# Substitutions in an antibody Fv against an Anaeromyxobacter protein

The target is a carboxypeptidase regulatory-like domain-containing protein from Anaeromyxobacter: MPRMRAQLVAVLLLIGVNAAGCGEDECPVCSPCPHWGALTVEDAVSSGPVPGATVVGASVTWTCADSGGVTRCTTAEQLPVEPVSLEVAAPGYASKAVVLTPAGGEVDACGCASCVTYSPSTVALARAP

The starting Fv, with its heavy chain (HC) and light chain (LC) each numbered sequentially, is: VH: EVQLVESGGGLVQPGGSLRLSCAASGFTGYYLGIHWVRQAPGKGLEWVASISRSSGKTYYADSVKGRFTISADTSKNTAYLQMNSLRAEDTAVYYCARLGELGSGPVAIDYWGQGTLVTVSS VL: DIQMTQSPSSLSASVGDRVTITCRASQSKRRPVAWYQQKPGKAPKLLIYSDSNLASGVPSRFSGSRSGTDFTLTISSLQPEDFATYYCQQNKYLIYTFGQGTKVEIK

Computed backbone of the complex, before any changes:
Amino acid sequence: MPRMRAQLVAVLLLIGVNAAGCGEDECPVCSPCPHWGALTVEDAVSSGPVPGATVVGASVTWTCADSGGVTRCTTAEQLPVEPVSLEVAAPGYASKAVVLTPAGGEVDACGCASCVTYSPSTVALARAP
Amino acid sequence: EVQLVESGGGLVQPGGSLRLSCAASGFTGYYLGIHWVRQAPGKGLEWVASISRSSGKTYYADSVKGRFTISADTSKNTAYLQMNSLRAEDTAVYYCARLGELGSGPVAIDYWGQGTLVTVSS
Amino acid sequence: DIQMTQSPSSLSASVGDRVTITCRASQSKRRPVAWYQQKPGKAPKLLIYSDSNLASGVPSRFSGSRSGTDFTLTISSLQPEDFATYYCQQNKYLIYTFGQGTKVEIK
């Protein structure tokens, strides 16, 4: 009993001291929430990649790339925290207007909001006649 | 521009009830919560109640628990404060206020209504 | 159970003066503080959020800072339009606590 208790206390001291200390009432500075955009663009019939896809909107630069059968469009710039209108286009496809809508943002015990997320995250384009 | 317009204030006797409404207009930005804050004549600001947009969870000051109920109809961009068992101490201007995201991270009450006066007097 | 103790309760100052208003939080936890300005007969207006960030349209003569549980609003050069009452605020979840207010009067 004493040796097992000492080992449990020592293990808890190695892992649990920080856990007990890490659970205290200190609040960190609220982290900013980067709102980097990411959007999957797919063919409406095959769900395959859409070569040459472009995204315009939100006054940010979008970069699209095909990898692993998926077309992903991303921006390294932050999106505004509001509904954002985008135009998604590609050669041989009908263009599509998309609105990304923010959601989430619950306030915690430290007065910090969880990060707002955007949806939808996937857009299907139909081939043009 | 976001605007918050309170209504439903007036004169009521002790033990009476009133229902306040807060109508929001303007569709710029995402909000995280709606709050009621009151100010008694010549006094400071006192938080009364809050409702979270994302969870619908409600919060109340101890002075109003069991008597006041906050609710929201997000489809109408309207929040309500049902006030029952009113007391003289509840006499105040009642402000509706919105918690918004202020760009890429920080939050604060970014918009306040003009206030509606509730007077509880015999 | 957050309490905010704001001081002074009132002050008089001349145009051009540097004015400092202090709030002290009852808890050692670091939580963001906001500051509001309220002119007579008007609703409050956001000045400062997250301790030191200026709200949109707020003049740069306003600043906020924190040292531990002490929070400070400073007006570097008081203007006639700054005659108002000022409130600090913290929150835990959506439970809010305001300071008692500081009335700034121009001599």

No experiment stands behind these structures or binding outcomes; all are predictions.

## CDR-H1, CDR-H3 and the surrounding loops

The first variant combines HC Tyr30→Met in CDR-H1, HC Gly103→Trp and Ser104→Thr in CDR-H3, and LC Pro32→Thr in CDR-L1. Computed binding goes down, so the starting design remains the parent sequence. HC Tyr30 lies against target Pro102, Ala103 and Val116 and hydrogen-bonds to the target's Gly104 backbone, whereas methionine only grazes target Val81. HC Trp103 reaches target Ala113 and Val116, but the Fv shifts, losing the HC Ser104 bond to target Gln78 and the LC Pro32 contact with target Cys30.

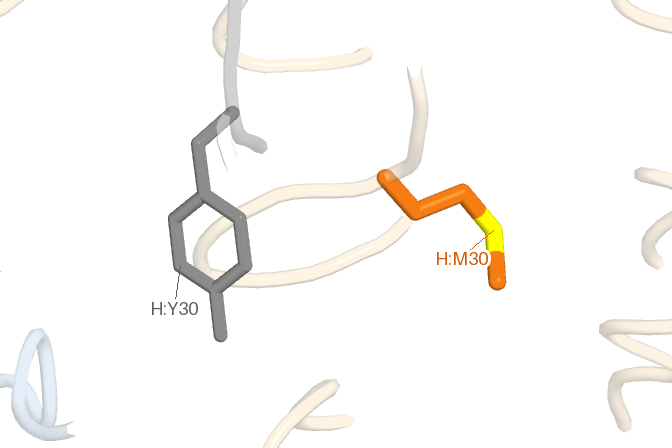
HC Tyr30→Met, old binder overlaid on the new pose, with the old side chain gray and the new orange; target residues, blue elsewhere, are too distant to draw. The close-ups each come from a single predicted structure, whose polar contacts are dashed; some don't hold up in repeat predictions, and the text doesn't count them.

LC Arg30→Tyr, in CDR-L1, is predicted to be harmless but no help, and is not kept. The position trades a contact with target Val29 for one with target Cys27, apparently an even exchange.

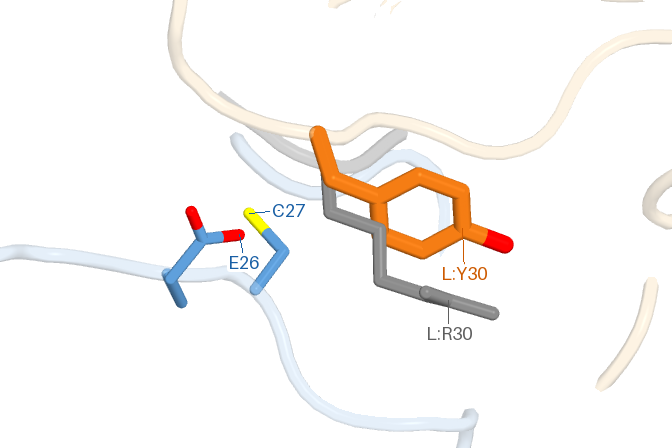
LC Arg30→Tyr, overlaid beside target Glu26 and Cys27.

Next come HC Tyr30→Trp, HC Ser55→Ile in CDR-H2, and LC Tyr93→Val and Leu94→Trp in CDR-L3. The set is predicted to destabilize the complex severely and is dropped. In the parent sequence, HC Ser55 hydrogen-bonds to target Glu106, and the two LC residues cover target Val107 through Ala109. The variant cannot be placed reliably on the target, so there are no new contacts to interpret.

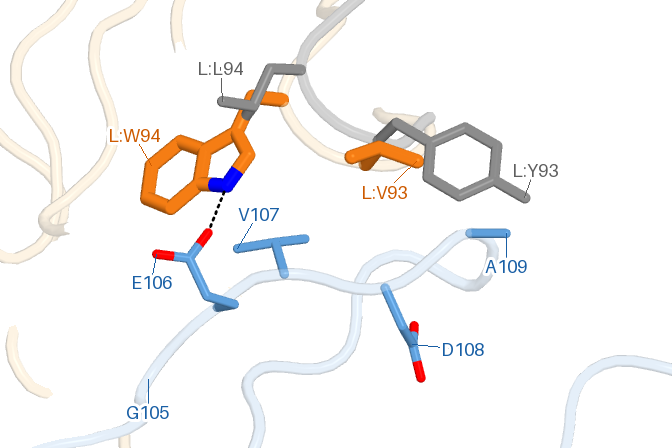
LC Tyr93→Val and Leu94→Trp, with target Gly105 through Ala109.

HC Glu101→Tyr, in CDR-H3, is predicted to be helpful, and this variant becomes the parent sequence. Glutamate merely rests against target Val81. Tyrosine keeps that contact, extends over target His35, Ala113 and Val116, and hydrogen-bonds to the target's His35 and Val116 backbone. This largely nonpolar patch probably suits a ring better than a carboxylate, while still offering partners for a hydroxyl.

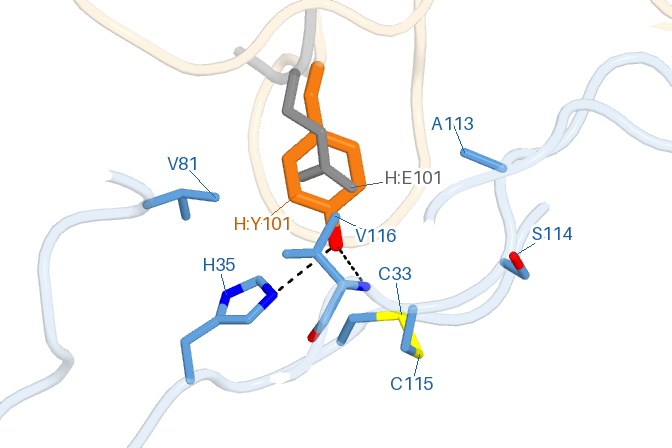
HC Glu101→Tyr among target His35, Val81, Ala113 and Val116.

With HC Gly105→Trp, further along CDR-H3, computed binding holds level, and glycine stays. The indole meets target Cys30, but glycine's backbone bond to target Ala113 goes, as does the HC Tyr101 bond to target Val116. Gains and losses seem to cancel.

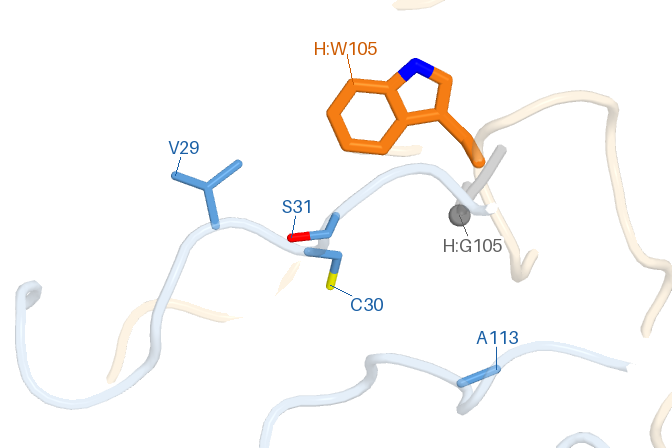
HC Gly105→Trp near target Val29, Cys30, Ser31 and Ala113.

## Around target Pro102 to Ala109

HC Pro106→Gln and Val107→Pro, both in CDR-H3, arrive with LC Tyr93→Gly and Leu94→Tyr. Computed binding goes up, and all four enter the parent sequence. Where leucine only leans on target Val107, LC Tyr94 also lies along target Glu106 and hydrogen-bonds to both that residue and the target's Val107 backbone. HC Pro107 settles against target Val107 and Ala113, replacing valine's glancing contacts. LC Gly93 gives up the ring's packing but retains the backbone bond to target Asp108, and HC Gln106 finds no lasting partner. A closer fit around target Val107 is a plausible cause, though no single substitution can be credited.

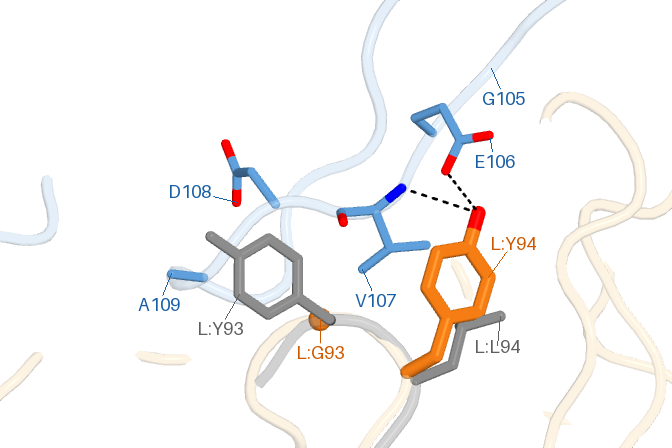
LC Tyr93→Gly and Leu94→Tyr along target Gly105 through Ala109.

HC Tyr30→Arg, on its own, is predicted to be very harmful, and tyrosine stays. Arginine turns toward target Gln78 and Pro80, abandoning the target's Val81, Pro102, Ala103 and Val116 surface and its Gly104 backbone. HC Ser54 also loses its packing, and HC Tyr101 its bond to target His35. The tyrosine at HC position 30 therefore seems to hold neighboring loops in register as well as covering its own patch.

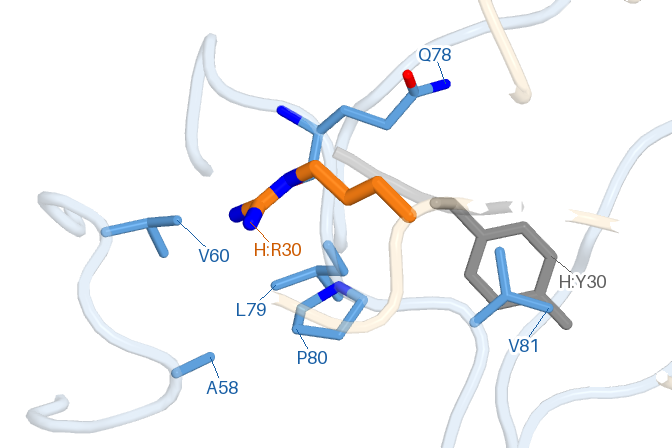
HC Tyr30→Arg, overlaid near target Gln78, Leu79, Pro80 and Val81.

Another variant carries HC Leu32→Ile, Tyr101→Gly and Gly105→Glu with LC Gly93→Ser. Computed binding falls steeply, and it is set aside. HC Ile32 still meets target Gly105, LC Ser93 keeps the bond to target Asp108, and HC Glu105 only brushes the surface. The conspicuous loss is the HC Tyr101 ring with its hydrogen bonds, a likely cause although it is not isolated here.

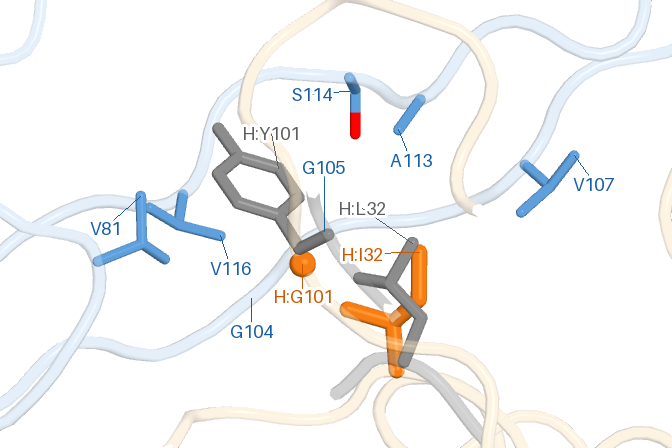
HC Tyr101→Gly and Leu32→Ile, with target Val81, Gly105, Ala113 and Val116.

LC Lys92→Val, in CDR-L3, leaves computed binding essentially unchanged and is not adopted. Either side chain sits against target Ala109, which suggests that the charge matters little there.

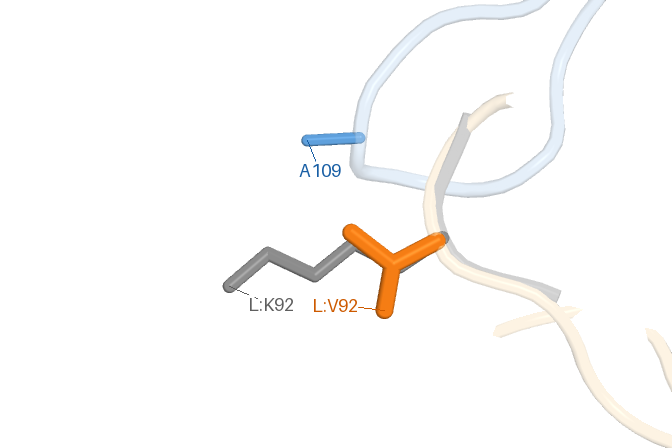
LC Lys92→Val beside target Ala109.

HC Gly29→Met, Tyr30→Thr and Ser55→His, together with LC Arg30→Val, are predicted to destabilize the complex and are discarded. None of the new residues holds a persistent contact. The Fv moves, bringing HC Thr28 to target Glu82, while the HC Tyr30 packing and the bonds from HC Ser52 and Ser55 to target Glu106 disappear.

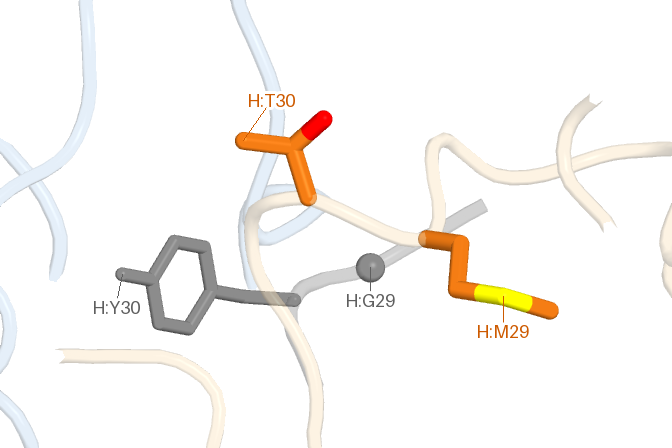
HC Tyr30→Thr and Gly29→Met in overlay, with no target residue near enough to draw.

The combination of HC Tyr30→Asp, Leu32→Tyr and Tyr101→Phe with LC Tyr94→Ser sends computed binding far down, and the parent sequence stands. In an altered pose, HC Tyr32 takes over target Ala113 and Val116, while HC Phe101, lacking the hydroxyl, lies by target Cys33 and Gln78. The two rings may compete for one patch. Meanwhile HC Asp30 has no stable partner, and LC Ser94 scarcely reaches target Val107.

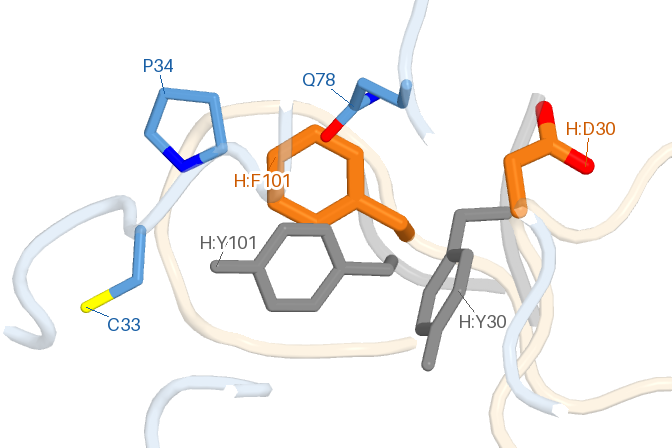
HC Tyr101→Phe and Tyr30→Asp, overlaid with target Cys33, Pro34 and Gln78.

## The CDR-L1 edge and the base of CDR-H3

LC Ser28→Tyr is predicted to be neutral and is not carried forward. Both residues only skim target Asp25, so the ring appears to have little to bury. Nearby LC Arg30 gains packing against target Cys27 and Val29 without evident benefit.

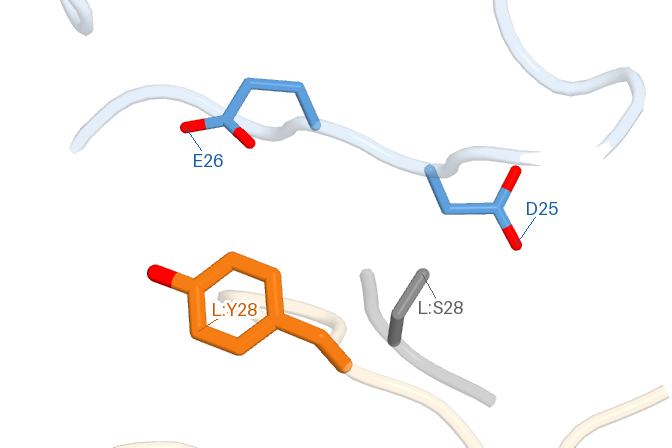
LC Ser28→Tyr near target Asp25 and Glu26.

HC Pro107→Tyr is predicted to be harmful, so proline remains. Tyrosine keeps the contacts with target Val107 and Ala113, and adds packing and a hydrogen bond at the backbone of target Gly111, so local contacts do not explain the decline. The cost may lie in CDR-H2, where HC Ser54 trades its packing for a bond to target Glu106 and the HC Ser55 backbone lets go of that residue.

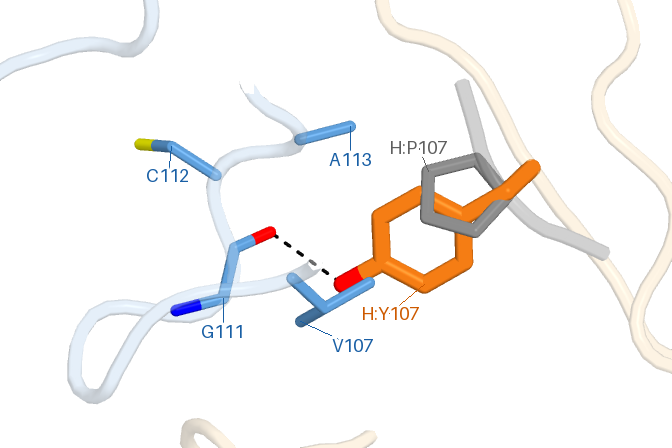
HC Pro107→Tyr with target Val107, Gly111, Cys112 and Ala113.

## CDR-L3 and the heavy-chain loops

With HC Tyr30→Trp, Ser52→Val and Ser55→Tyr plus LC Tyr94→Phe, computed binding drops sharply, and the variant is rejected. The two serines and the LC tyrosine all hydrogen-bond to target Glu106, and none of their replacements does. The Fv repositions, and HC Trp30 makes no lasting contact despite being aromatic. Either loss could contribute.

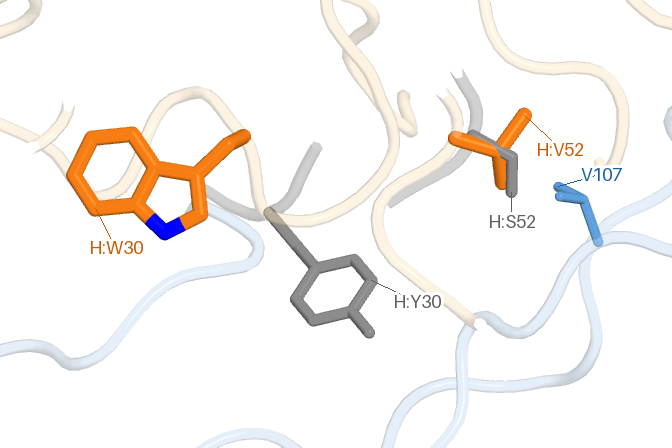
HC Tyr30→Trp and Ser52→Val, overlaid near target Val107.

HC Tyr101→Glu, Gln106→Pro and Pro107→Val, with LC Tyr94→Leu, restore four starting residues. This is predicted to be strongly destabilizing and is not kept. HC Glu101 and Val107 make only marginal contact, and LC Leu94 retains target Val107 without the hydrogen bonds. LC Gly93 is still present, so it seems unable to sustain the earlier gains alone.

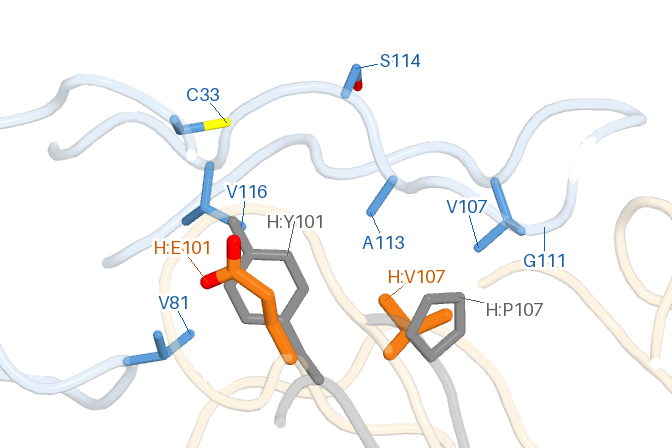
HC Tyr101→Glu and Pro107→Val, with target Val81, Val107, Ala113 and Val116.

HC Tyr30→Met and Pro107→Leu, joined by LC Arg31→Lys and Gly93→Asn, are predicted to do considerable harm, leaving the parent sequence in place. HC Met30 again fails to cover tyrosine's patch, and HC Leu107 exchanges target Ala113 for target Gly111 and Cys112. LC Lys31 lacks arginine's bond to the target's Ala109 backbone, while LC Asn93 pairs with that backbone instead of target Asp108.

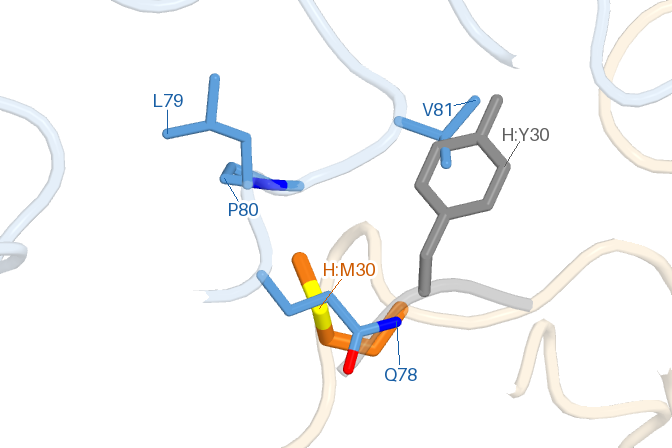
HC Tyr30→Met, overlaid beside target Gln78 through Val81.

HC Gly29→Ser, Ser104→Asn and Pro107→Tyr, with LC Tyr94→Leu, leave computed binding about where it is and are not adopted. HC Ser29 only brushes the target, HC Asn104 adds packing and hydrogen bonding at target Cys33, and HC Tyr107 again bonds to target Gly111. LC Leu94 forfeits tyrosine's hydrogen bonds. Since HC Tyr107 alone is predicted to be harmful, something here probably compensates, perhaps the asparagine.

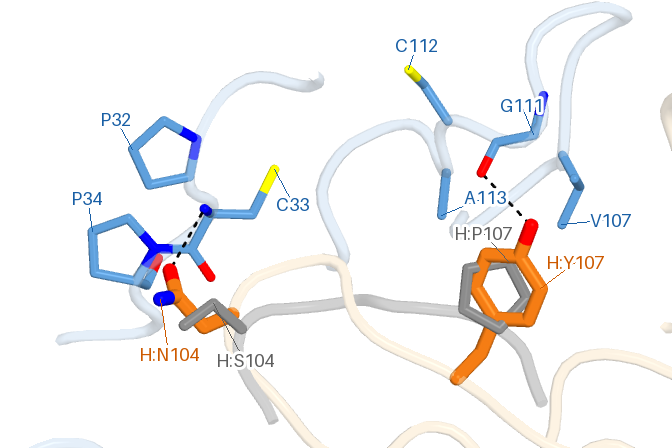
HC Ser104→Asn and Pro107→Tyr, with target Pro32, Cys33, Val107 and Gly111.

## The whole interface

The best design carries HC Glu101→Tyr, Pro106→Gln and Val107→Pro with LC Tyr93→Gly and Leu94→Tyr. Its computed binding is far above that of the starting Fv, and its interface is modelled with moderate confidence.

Its sequence is: VH: EVQLVESGGGLVQPGGSLRLSCAASGFTGYYLGIHWVRQAPGKGLEWVASISRSSGKTYYADSVKGRFTISADTSKNTAYLQMNSLRAEDTAVYYCARLGYLGSGQPAIDYWGQGTLVTVSS VL: DIQMTQSPSSLSASVGDRVTITCRASQSKRRPVAWYQQKPGKAPKLLIYSDSNLASGVPSRFSGSRSGTDFTLTISSLQPEDFATYYCQQNKGYIYTFGQGTKVEIK

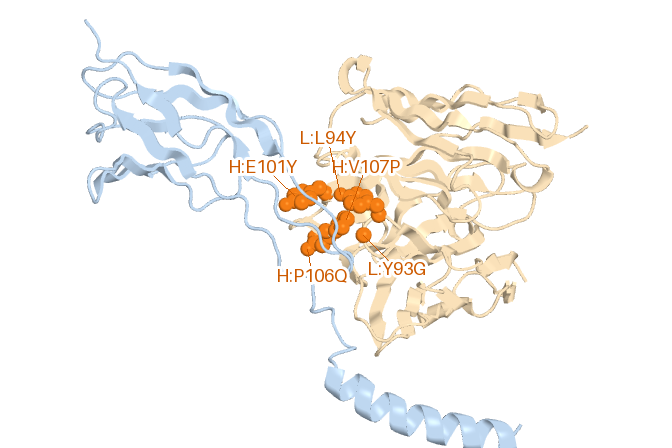
The final complex, with the target pale blue, the binder pale orange and side chains that differ from the start as orange spheres.

The predictions most clearly favor tyrosines at HC positions 30 and 101, each laying a ring on the nonpolar surface around target Val81 and Val116 while making hydrogen bonds nearby. Single substitutions support both, and every variant that removes either tyrosine lowers computed binding.

Along the target loop from Glu106 to Ala113, they favor compact proline over tyrosine at HC position 107, and hydroxyl groups facing target Glu106 from HC Ser52, HC Ser55 and LC Tyr94. Support for those hydroxyls comes only from combined substitutions, and LC Tyr94 is replaceable in one setting. The best design also holds this loop's backbone through LC Arg31 and LC Gly93, the latter needing no side chain to do so.

The predictions argue against charged or very small residues at the two HC tyrosine sites and, less directly, against bulky replacements for the CDR-H2 serines. Aromatic rings at LC positions 28 and 30 or HC position 105 bring no predicted gain, and extra local contacts are a poor guide when they come at the expense of a neighboring loop's hold.